The starting design is an antibody Fv, a pair of heavy-chain and light-chain variable domains, modelled against the RNA-binding protein KhpA from candidate-phyla bacteria. Every structure and every effect on binding described here comes from computation, not experiment.

Target sequence: MKDLLDYIVKSLASKPDAVQITEETEGDTVNLSLSVAPEDMGMVIGKSGQTIRSIRKLLIARAMAENSNLRVNLNLVEVK

Starting design: VH: EVTLKESGPALVKPTQTLTLTCTFSGFSLSYDYIAAGWIRQPPGKALEWLANIDSDDNKYYNPSLKNRLTISKDTSKNQVVLTMTNMDPVDTATYYCARIFVMTYDVWGQGTMVTVSS VL: DIQMTQSPSSLSASVGDRVTITCLASEDIKDYLAWYQQKPGKAPKLLIYAANQLQSGVPSRFSGSGSGTDYTLTISSLQPEDFATYYCQQYYSDPWTFGGGTKVEIK

Here is the predicted structure of the unmutated complex.
Amino acid sequence: MKDLLDYIVKSLASKPDAVQITEETEGDTVNLSLSVAPEDMGMVIGKSGQTIRSIRKLLIARAMAENSNLRVNLNLVEVK
Amino acid sequence: EVTLKESGPALVKPTQTLTLTCTFSGFSLSYDYIAAGWIRQPPGKALEWLANIDSDDNKYYNPSLKNRLTISKDTSKNQVVLTMTNMDPVDTATYYCARIFVMTYDVWGQGTMVTVSS
Amino acid sequence: DIQMTQSPSSLSASVGDRVTITCLASEDIKDYLAWYQQKPGKAPKLLIYAANQLQSGVPSRFSGSGSGTDYTLTISSLQPEDFATYYCQQYYSDPWTFGGGTKVEIK
Repeated sequence: MKDLLDYIVKSLASKPDAVQITEETEGDTVNLSLSVAPEDMGMVIGKSGQTIRSIRKLLIARAMAENSNLRVNLNLVEVK
Repeated sequence: EVTLKESGPALVKPTQTLTLTCTFSGFSLSYDYIAAGWIRQPPGKALEWLANIDSDDNKYYNPSLKNRLTISKDTSKNQVVLTMTNMDPVDTATYYCARIFVMTYDVWGQGTMVTVSS
Repeated sequence: DIQMTQSPSSLSASVGDRVTITCLASEDIKDYLAWYQQKPGKAPKLLIYAANQLQSGVPSRFSGSGSGTDYTLTISSLQPEDFATYYCQQYYSDPWTFGGGTKVEIK
């Protein structure tokens, strides 16, 4: 899961070196926390959240293709 | 820490105009992924949406109230302002401001109780 | 306008019970659905967004499911601190609308 998210986001980011992802599994849930540079936040979210919604759907589709029953939770960490 | 704080009068007379200010701390309203809105809740009743303002300064109003509502923002002061005209006792409620991050309201202010009475 | 019908309006349950709250939209809202928790005298707190995404810091006993017009909030094992009113909200189209709320009382 982490590797797919990393590839997608770094392919879109203007500052790929600032991309950080943590992956934690709790029971049947995979929690992905994504951090990007502030100038990349708008691009990752997209208009009306459409980009982050699409990324989430791809991650869920990957989990289904691997025949896993994991729930995928994707959180975008706010930059300070 | 991201916080929002509503300010304005606690008591308003019927027909007066209510002005509420929301002050944002810990983040900037100038970011192109941040928006904000106002919601109210009459005592013991459900939440009612009032207005949103997005990062491009587009304004969205509850159509049942749109002739009475004005939302604006001042990014230099990190503030969002709601004005509501012709107040009536039925408008007595707690008024909340809230931030829109990513998709919907992720952080709410503590709310301010506004009573409309003679 | 998209109407949000929430059921039940209230329920009583014991600590440890599985609680299910439903929210019916008058038209397809494409998973643009949020759940909020509101304790007496407090502002609402976001629990779930995008129908099934858990907000950071929210306990994993909360989960969201559903699609189209039918959505569900589940609390897998009710805790004493879960006494609150829960609201669903659509943010698919303007005006943004809330459900009428579900008051959860702990026996």

Residues are numbered sequentially along each chain, not by an antibody scheme. Heavy-chain Tyr33, Phe101 and Val102 together cover a hydrophobic patch made of target Met41, Ile45 and Leu76, and heavy-chain Arg99 forms a salt bridge with target Glu78. Light-chain Lys30 and Tyr32 meet Arg53 on a target helix. Light-chain Tyr49, Gln53 and Leu54 hydrogen-bond along the target strand from Val72 to Asn75, with Gln53 also resting against target Arg56.

## Light-chain p.Leu54Asn

So here's the deal with p.Leu54Asn: it is predicted to bind better than the starting design. The backbone of this CDR-L2 residue keeps its hydrogen bond to target Asn73 and now also bonds to Asn75. Light-chain Ser60 gains hydrogen bonds to target Glu26 and Arg71, and heavy-chain Met103 settles against target Gly49. Since position 54 acts through its backbone, the benefit may come from better seating of the loop. This variant becomes the incumbent, the best design so far and the base for the next substitution.

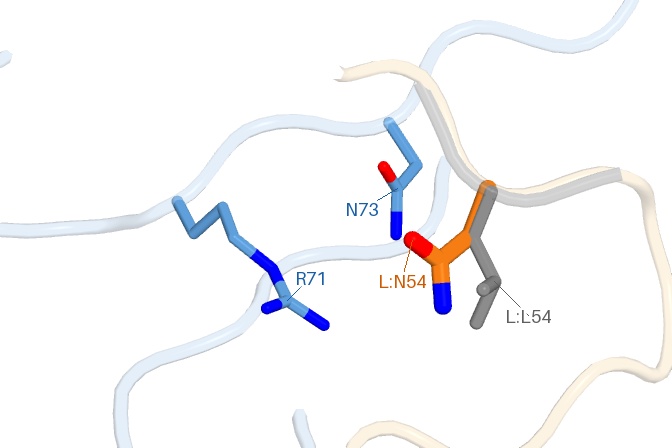
Light-chain p.Leu54Asn, with the old side chain in gray, the new one in orange, and target Arg71 and Asn73 in blue. In every panel, a dashed line is a polar contact in that particular model; the text goes by what most predictions agree on, which may be fewer bonds.

## Heavy-chain p.Arg99Asp

The predicted effect of p.Arg99Asp is strongly affinity-reducing. Arginine at this CDR-H3 position pairs with target Glu78, and with aspartate the binder cannot be placed reliably. Losing the salt bridge is the likely cause, perhaps compounded by setting one acid near another. Arg99 stays.

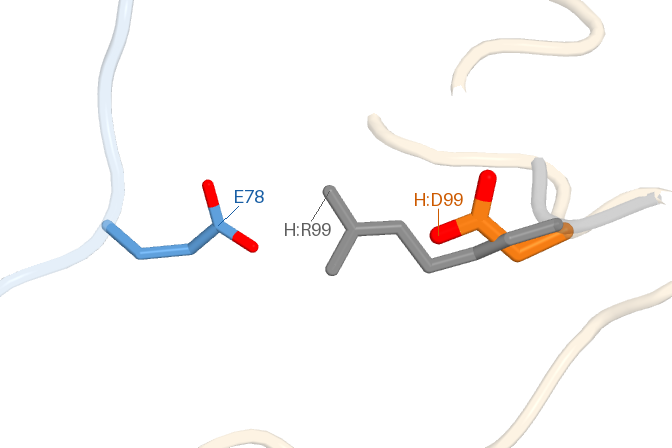
Heavy-chain p.Arg99Asp near target Glu78, with the variant laid onto the incumbent's pose.

## Heavy-chain p.Phe101Met

One would expect the p.Phe101Met variant to bind about as tightly as the incumbent. In CDR-H3, phenylalanine lies against target Met41, Leu76 and Glu78, and methionine keeps all but Leu76. Light-chain Tyr32 trades its packing against target Arg53 for a hydrogen bond to Gln50, and light-chain Phe62 loses a backbone hydrogen bond to target Arg71. A flexible hydrophobic side chain seems an adequate stand-in for the ring, but with no clear gain Phe101 stays.

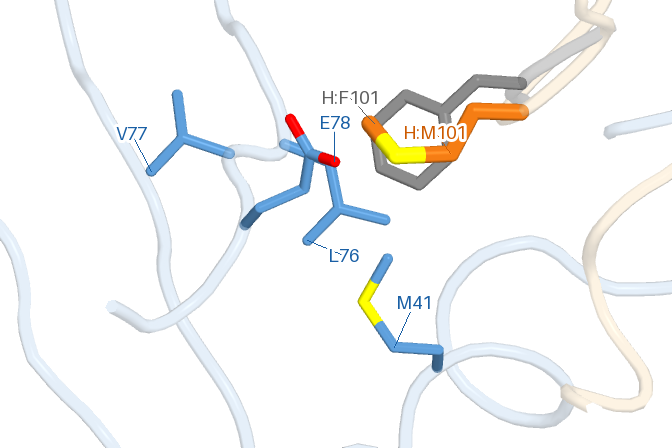
Heavy-chain p.Phe101Met with target Met41, Leu76, Val77 and Glu78.

## Light-chain p.Gln53Tyr

The binder bearing p.Gln53Tyr is predicted to engage the target far less tightly than the incumbent does. This CDR-L2 glutamine fits against target Arg56, Asn73 and Leu74, hydrogen-bonding to Arg56 and the Leu74 backbone. Tyrosine retains only the packing against Arg56. Light-chain Asn54 gains a hydrogen bond to target Arg71, but heavy-chain Tyr31 and Tyr33 come away from target Pro38, and heavy-chain Val102 from target Leu76. The ring probably cannot reproduce the amide's bridge between helix and strand, and Gln53 is kept.

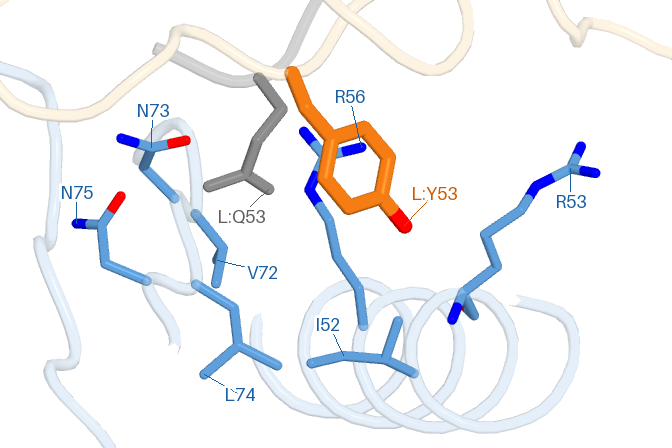
Light-chain p.Gln53Tyr among target residues including Arg56, Asn73 and Leu74.

## Heavy-chain p.Met103Phe

The sequence containing p.Met103Phe is computed to bind much more loosely than the incumbent. This CDR-H3 methionine lies against Gly49 in a target loop, whereas phenylalanine contacts the helix at Ile52. Light-chain Asn54 also gains a hydrogen bond to target Arg71. These contacts do not explain so large a loss, though a rigid ring may fit the loop less well than a flexible chain. Met103 remains.

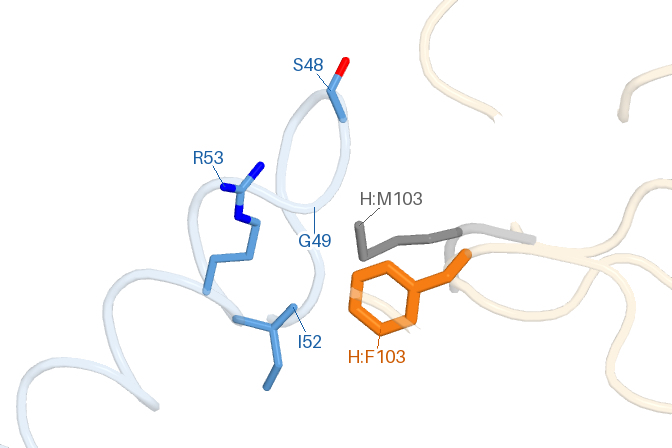
Heavy-chain p.Met103Phe with target Ser48, Gly49, Ile52 and Arg53.

## Light-chain p.Asp31Tyr

Here's the deal with p.Asp31Tyr: its modelled binding is worse than the incumbent's. Both residues at this CDR-L1 position only graze target Arg53. Farther off, heavy-chain Tyr31 and Tyr33 lose target Pro38, with Tyr33 picking up Ile45, and heavy-chain Phe101 loses target Leu76. That shift, or the removal of a negative charge near an arginine, may account for the result. Asp31 is retained.

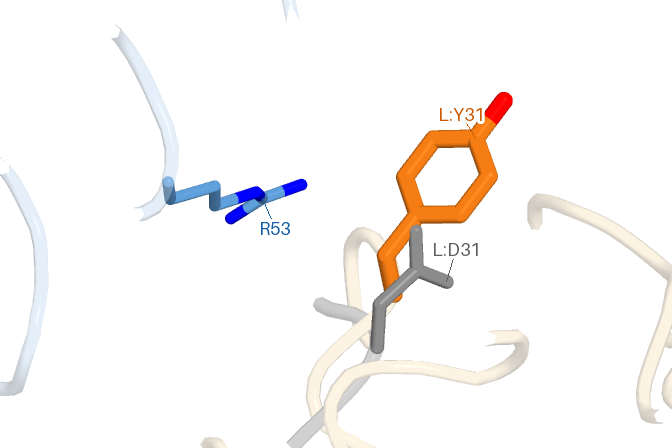
Light-chain p.Asp31Tyr beside target Arg53.

## Heavy-chain p.Tyr33Ser

The prediction for p.Tyr33Ser reads as sharply affinity-reducing. In the incumbent, this CDR-H1 tyrosine covers Pro38 and Met41 on a helical stretch of the target. With serine, no dependable binding arrangement emerges. Serine keeps a hydroxyl but lacks the ring, which suggests that reach and packing surface are what count here. The incumbent stands.

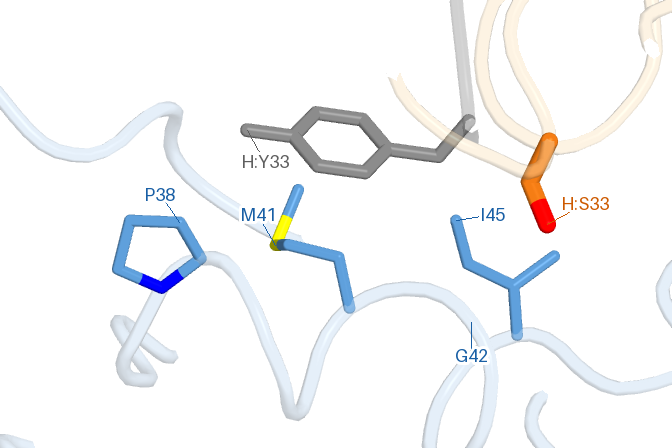
Heavy-chain p.Tyr33Ser with target Pro38, Met41, Gly42 and Ile45.

## Heavy-chain p.Arg99Tyr

Compared with the incumbent, one would expect p.Arg99Tyr to bind more weakly. Tyrosine still reaches target Glu78, but offers packing in place of a salt bridge, and heavy-chain Asp106 now sits close to that like-charged glutamate. Heavy-chain Val102 and Met103 lose target Leu76 and Gly49 respectively, and light-chain Phe62 loses its backbone bond to target Arg71. Bulk appears to replace only part of what arginine provides, so Arg99 stays.

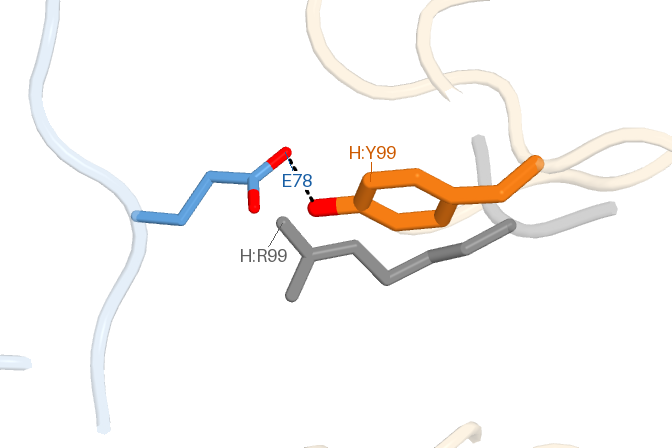
Heavy-chain p.Arg99Tyr beside target Glu78.

## Heavy-chain p.Tyr31Leu

The binder bearing p.Tyr31Leu is modelled as engaging the target about as tightly as the incumbent. This CDR-H1 tyrosine touches target Pro38, while leucine finds no lasting partner. Heavy-chain Tyr33 also lets go of Pro38, and light-chain Ser60 loses its hydrogen bond to target Glu26. These contacts therefore look peripheral. The substitution is not carried forward.

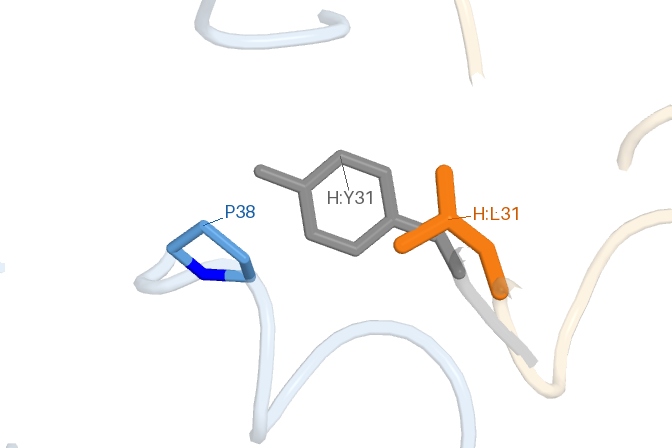
Heavy-chain p.Tyr31Leu near target Pro38.

## Heavy-chain p.Tyr33Ala

The sequence containing p.Tyr33Ala is predicted to bind far more loosely than the incumbent. A methyl group replaces the ring that covers target Pro38 and Met41, and the binder's placement again becomes uncertain. Polar serine and nonpolar alanine fare alike, pointing to the missing large side chain as the shared problem. Tyr33 is kept.

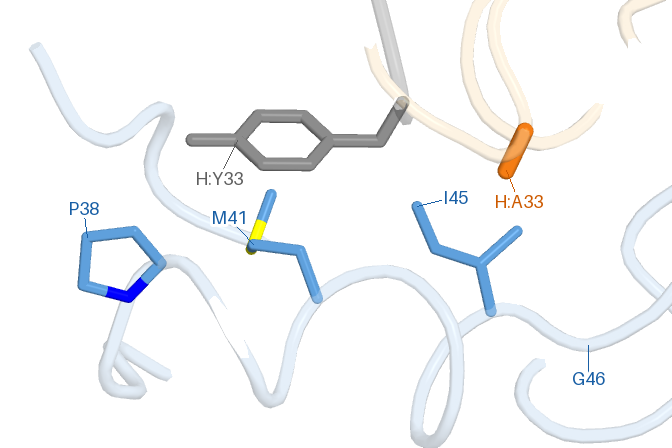
Heavy-chain p.Tyr33Ala with target Pro38, Met41, Ile45 and Gly46.

## Light-chain p.Gln53Leu

With p.Gln53Leu, the upshot is much worse predicted binding than the incumbent's. Leucine loses glutamine's hydrogen bonds to target Arg56 and the Leu74 backbone, and merely brushes target Asn31 and Asn73. Heavy-chain Tyr31 and Tyr33 leave target Pro38, and light-chain Tyr32 loses its bond to the backbone of target Ser48. Leucine is close to glutamine in size, so this result and the tyrosine one together implicate the amide's hydrogen bonding. Gln53 remains.

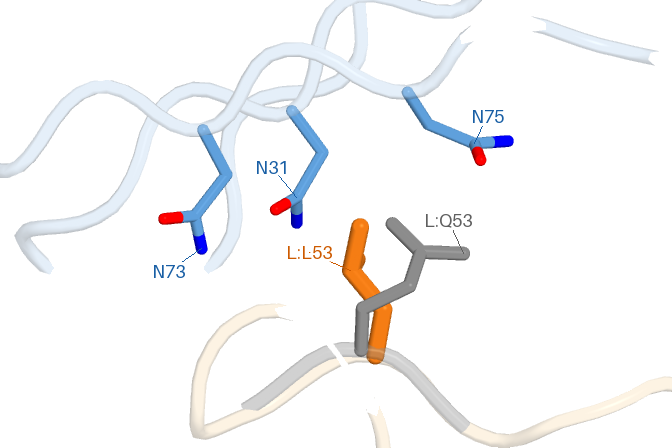
Light-chain p.Gln53Leu with target Asn31, Asn73 and Asn75, the incumbent laid onto the variant's pose.

## Heavy-chain p.Arg99Thr

The computed verdict on p.Arg99Thr is strongly affinity-reducing. Threonine cannot form arginine's salt bridge with target Glu78, and the variant has no convincing position on the target. Because threonine is neutral, charge repulsion is evidently not needed for a large loss. Both short replacements fare worse than tyrosine, suggesting that reach matters alongside positive charge. The incumbent is unchanged.

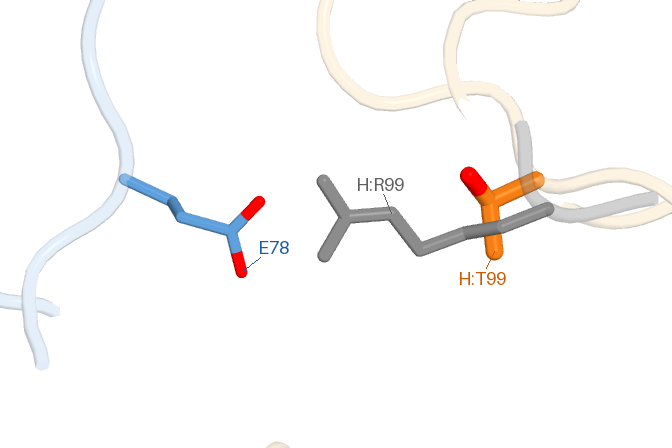
Heavy-chain p.Arg99Thr near target Glu78.

## Light-chain p.Lys30Asp

One would expect the p.Lys30Asp variant to bind more tightly than the incumbent. This CDR-L1 lysine holds target Arg53 only through a backbone hydrogen bond. Aspartate preserves that bond and adds a salt bridge to the same arginine. Exchanging a like charge for an opposite one apparently outweighs the hydrogen bonds lost elsewhere, from light-chain Tyr49 and Asn54 to target Asn75 and from light-chain Ser60 to target Glu26. The variant becomes the incumbent, carrying light-chain p.Lys30Asp/p.Leu54Asn.

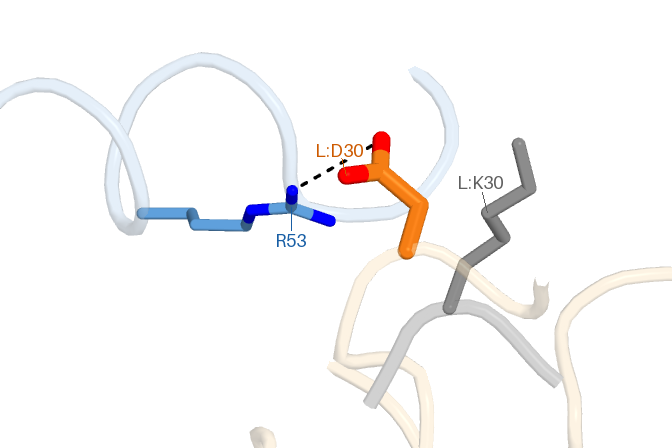
Light-chain p.Lys30Asp beside target Arg53.

## Heavy-chain p.Tyr31Phe

The binder bearing p.Tyr31Phe is expected to engage the target about as tightly as the new incumbent. In that design's model, Tyr31 has no persistent contact with the target, and phenylalanine makes none either. The hydroxyl seems dispensable here, in keeping with the position's tolerance of leucine. Tyr31 stays.

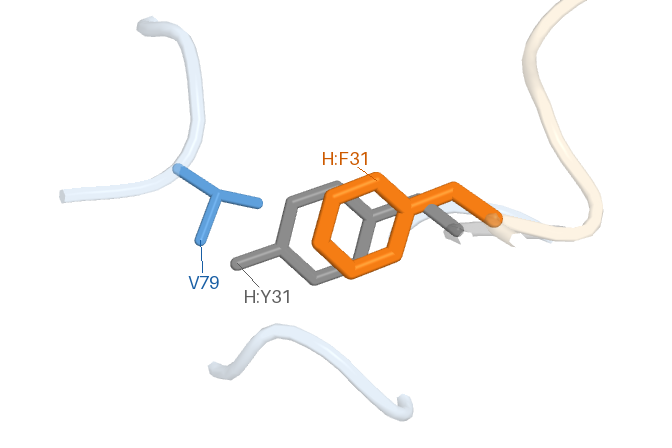
Heavy-chain p.Tyr31Phe with target Val79.

## Heavy-chain p.Val102Glu

The sequence containing p.Val102Glu is predicted to bind more tightly than the incumbent. This CDR-H3 valine rests on target Leu76, whereas glutamate lies along target Ile45 and Ile52 and forms a salt bridge with Arg56. Its methylene groups plausibly supply hydrophobic packing while its carboxylate reaches the positive charge.

The surroundings adjust as well. Heavy-chain Met103 gains contact with target Ser48, and light-chain Tyr49 both leans on and hydrogen-bonds to target Arg56. Light-chain Tyr32 and Asn52 lose hydrogen bonds to target Arg53 and Arg56 respectively, and light-chain Gln53 draws away from target Asn73. This variant becomes the incumbent, with both light-chain substitutions retained.

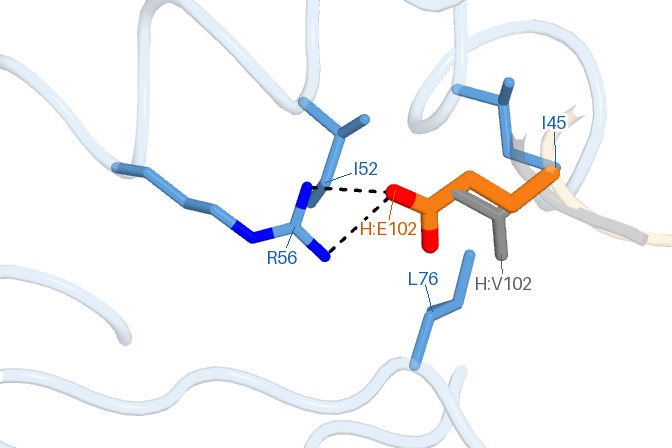
Heavy-chain p.Val102Glu with target Ile45, Ile52, Arg56 and Leu76.

## Heavy-chain p.Ile34Phe

Here's the deal with p.Ile34Phe: its predicted binding is about the same as the incumbent's. This CDR-H1 isoleucine only skims target Glu78, and phenylalanine makes no consistent contact. Light-chain Tyr49 loses its packing against target Arg56 at little apparent cost. Position 34 seems to contribute little directly, and Ile34 is kept.

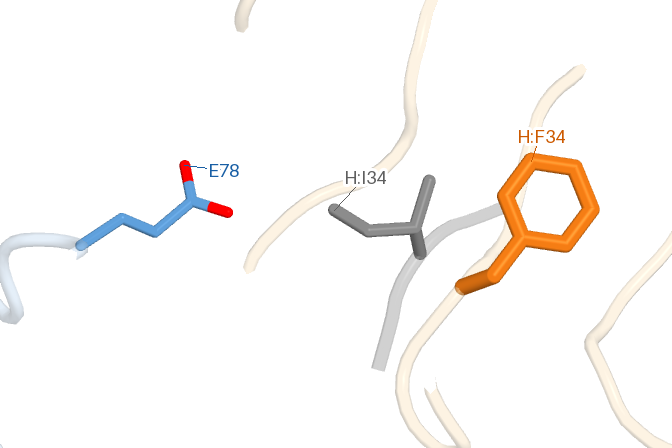
Heavy-chain p.Ile34Phe near target Glu78.

## The final design and what the target favors

The best design overall combines heavy-chain p.Val102Glu with light-chain p.Lys30Asp/p.Leu54Asn. It is predicted to bind far better than the start, and its interface is modelled with confidence.

Final design: VH: EVTLKESGPALVKPTQTLTLTCTFSGFSLSYDYIAAGWIRQPPGKALEWLANIDSDDNKYYNPSLKNRLTISKDTSKNQVVLTMTNMDPVDTATYYCARIFEMTYDVWGQGTMVTVSS VL: DIQMTQSPSSLSASVGDRVTITCLASEDIDDYLAWYQQKPGKAPKLLIYAANQNQSGVPSRFSGSGSGTDYTLTISSLQPEDFATYYCQQYYSDPWTFGGGTKVEIK

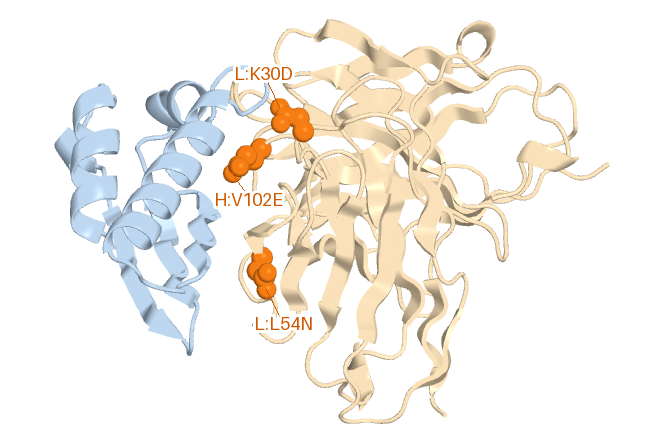
The whole final complex, with the target in pale blue, the binder in pale orange and the side chains that differ from the start as orange spheres.

The predictions favor matching the target's charges: heavy-chain Arg99 opposite target Glu78, heavy-chain Glu102 opposite target Arg56, and light-chain Asp30 opposite target Arg53. For packing, they favor a large ring at heavy-chain position 33 over target Pro38 and Met41, phenylalanine or methionine at heavy-chain 101, and flexible methionine at heavy-chain 103 against target Ser48 and Gly49. Along the target strand from Val72 to Asn75 they favor hydrogen bonding, with the amide of light-chain Gln53 supported by Tyr49 and the backbone of Asn54.

Heavy-chain positions 31 and 34 tolerate the replacements tried, although Tyr31 does contact target Pro38 and Lys80 in the final model. On the heavy chain, the predictions argue against giving up Arg99, especially for a short side chain, and against shrinking Tyr33 or putting phenylalanine at 103. On the light chain, they argue against tyrosine in place of Asp31, and above all against trading the amide of Gln53 for an aromatic or aliphatic side chain.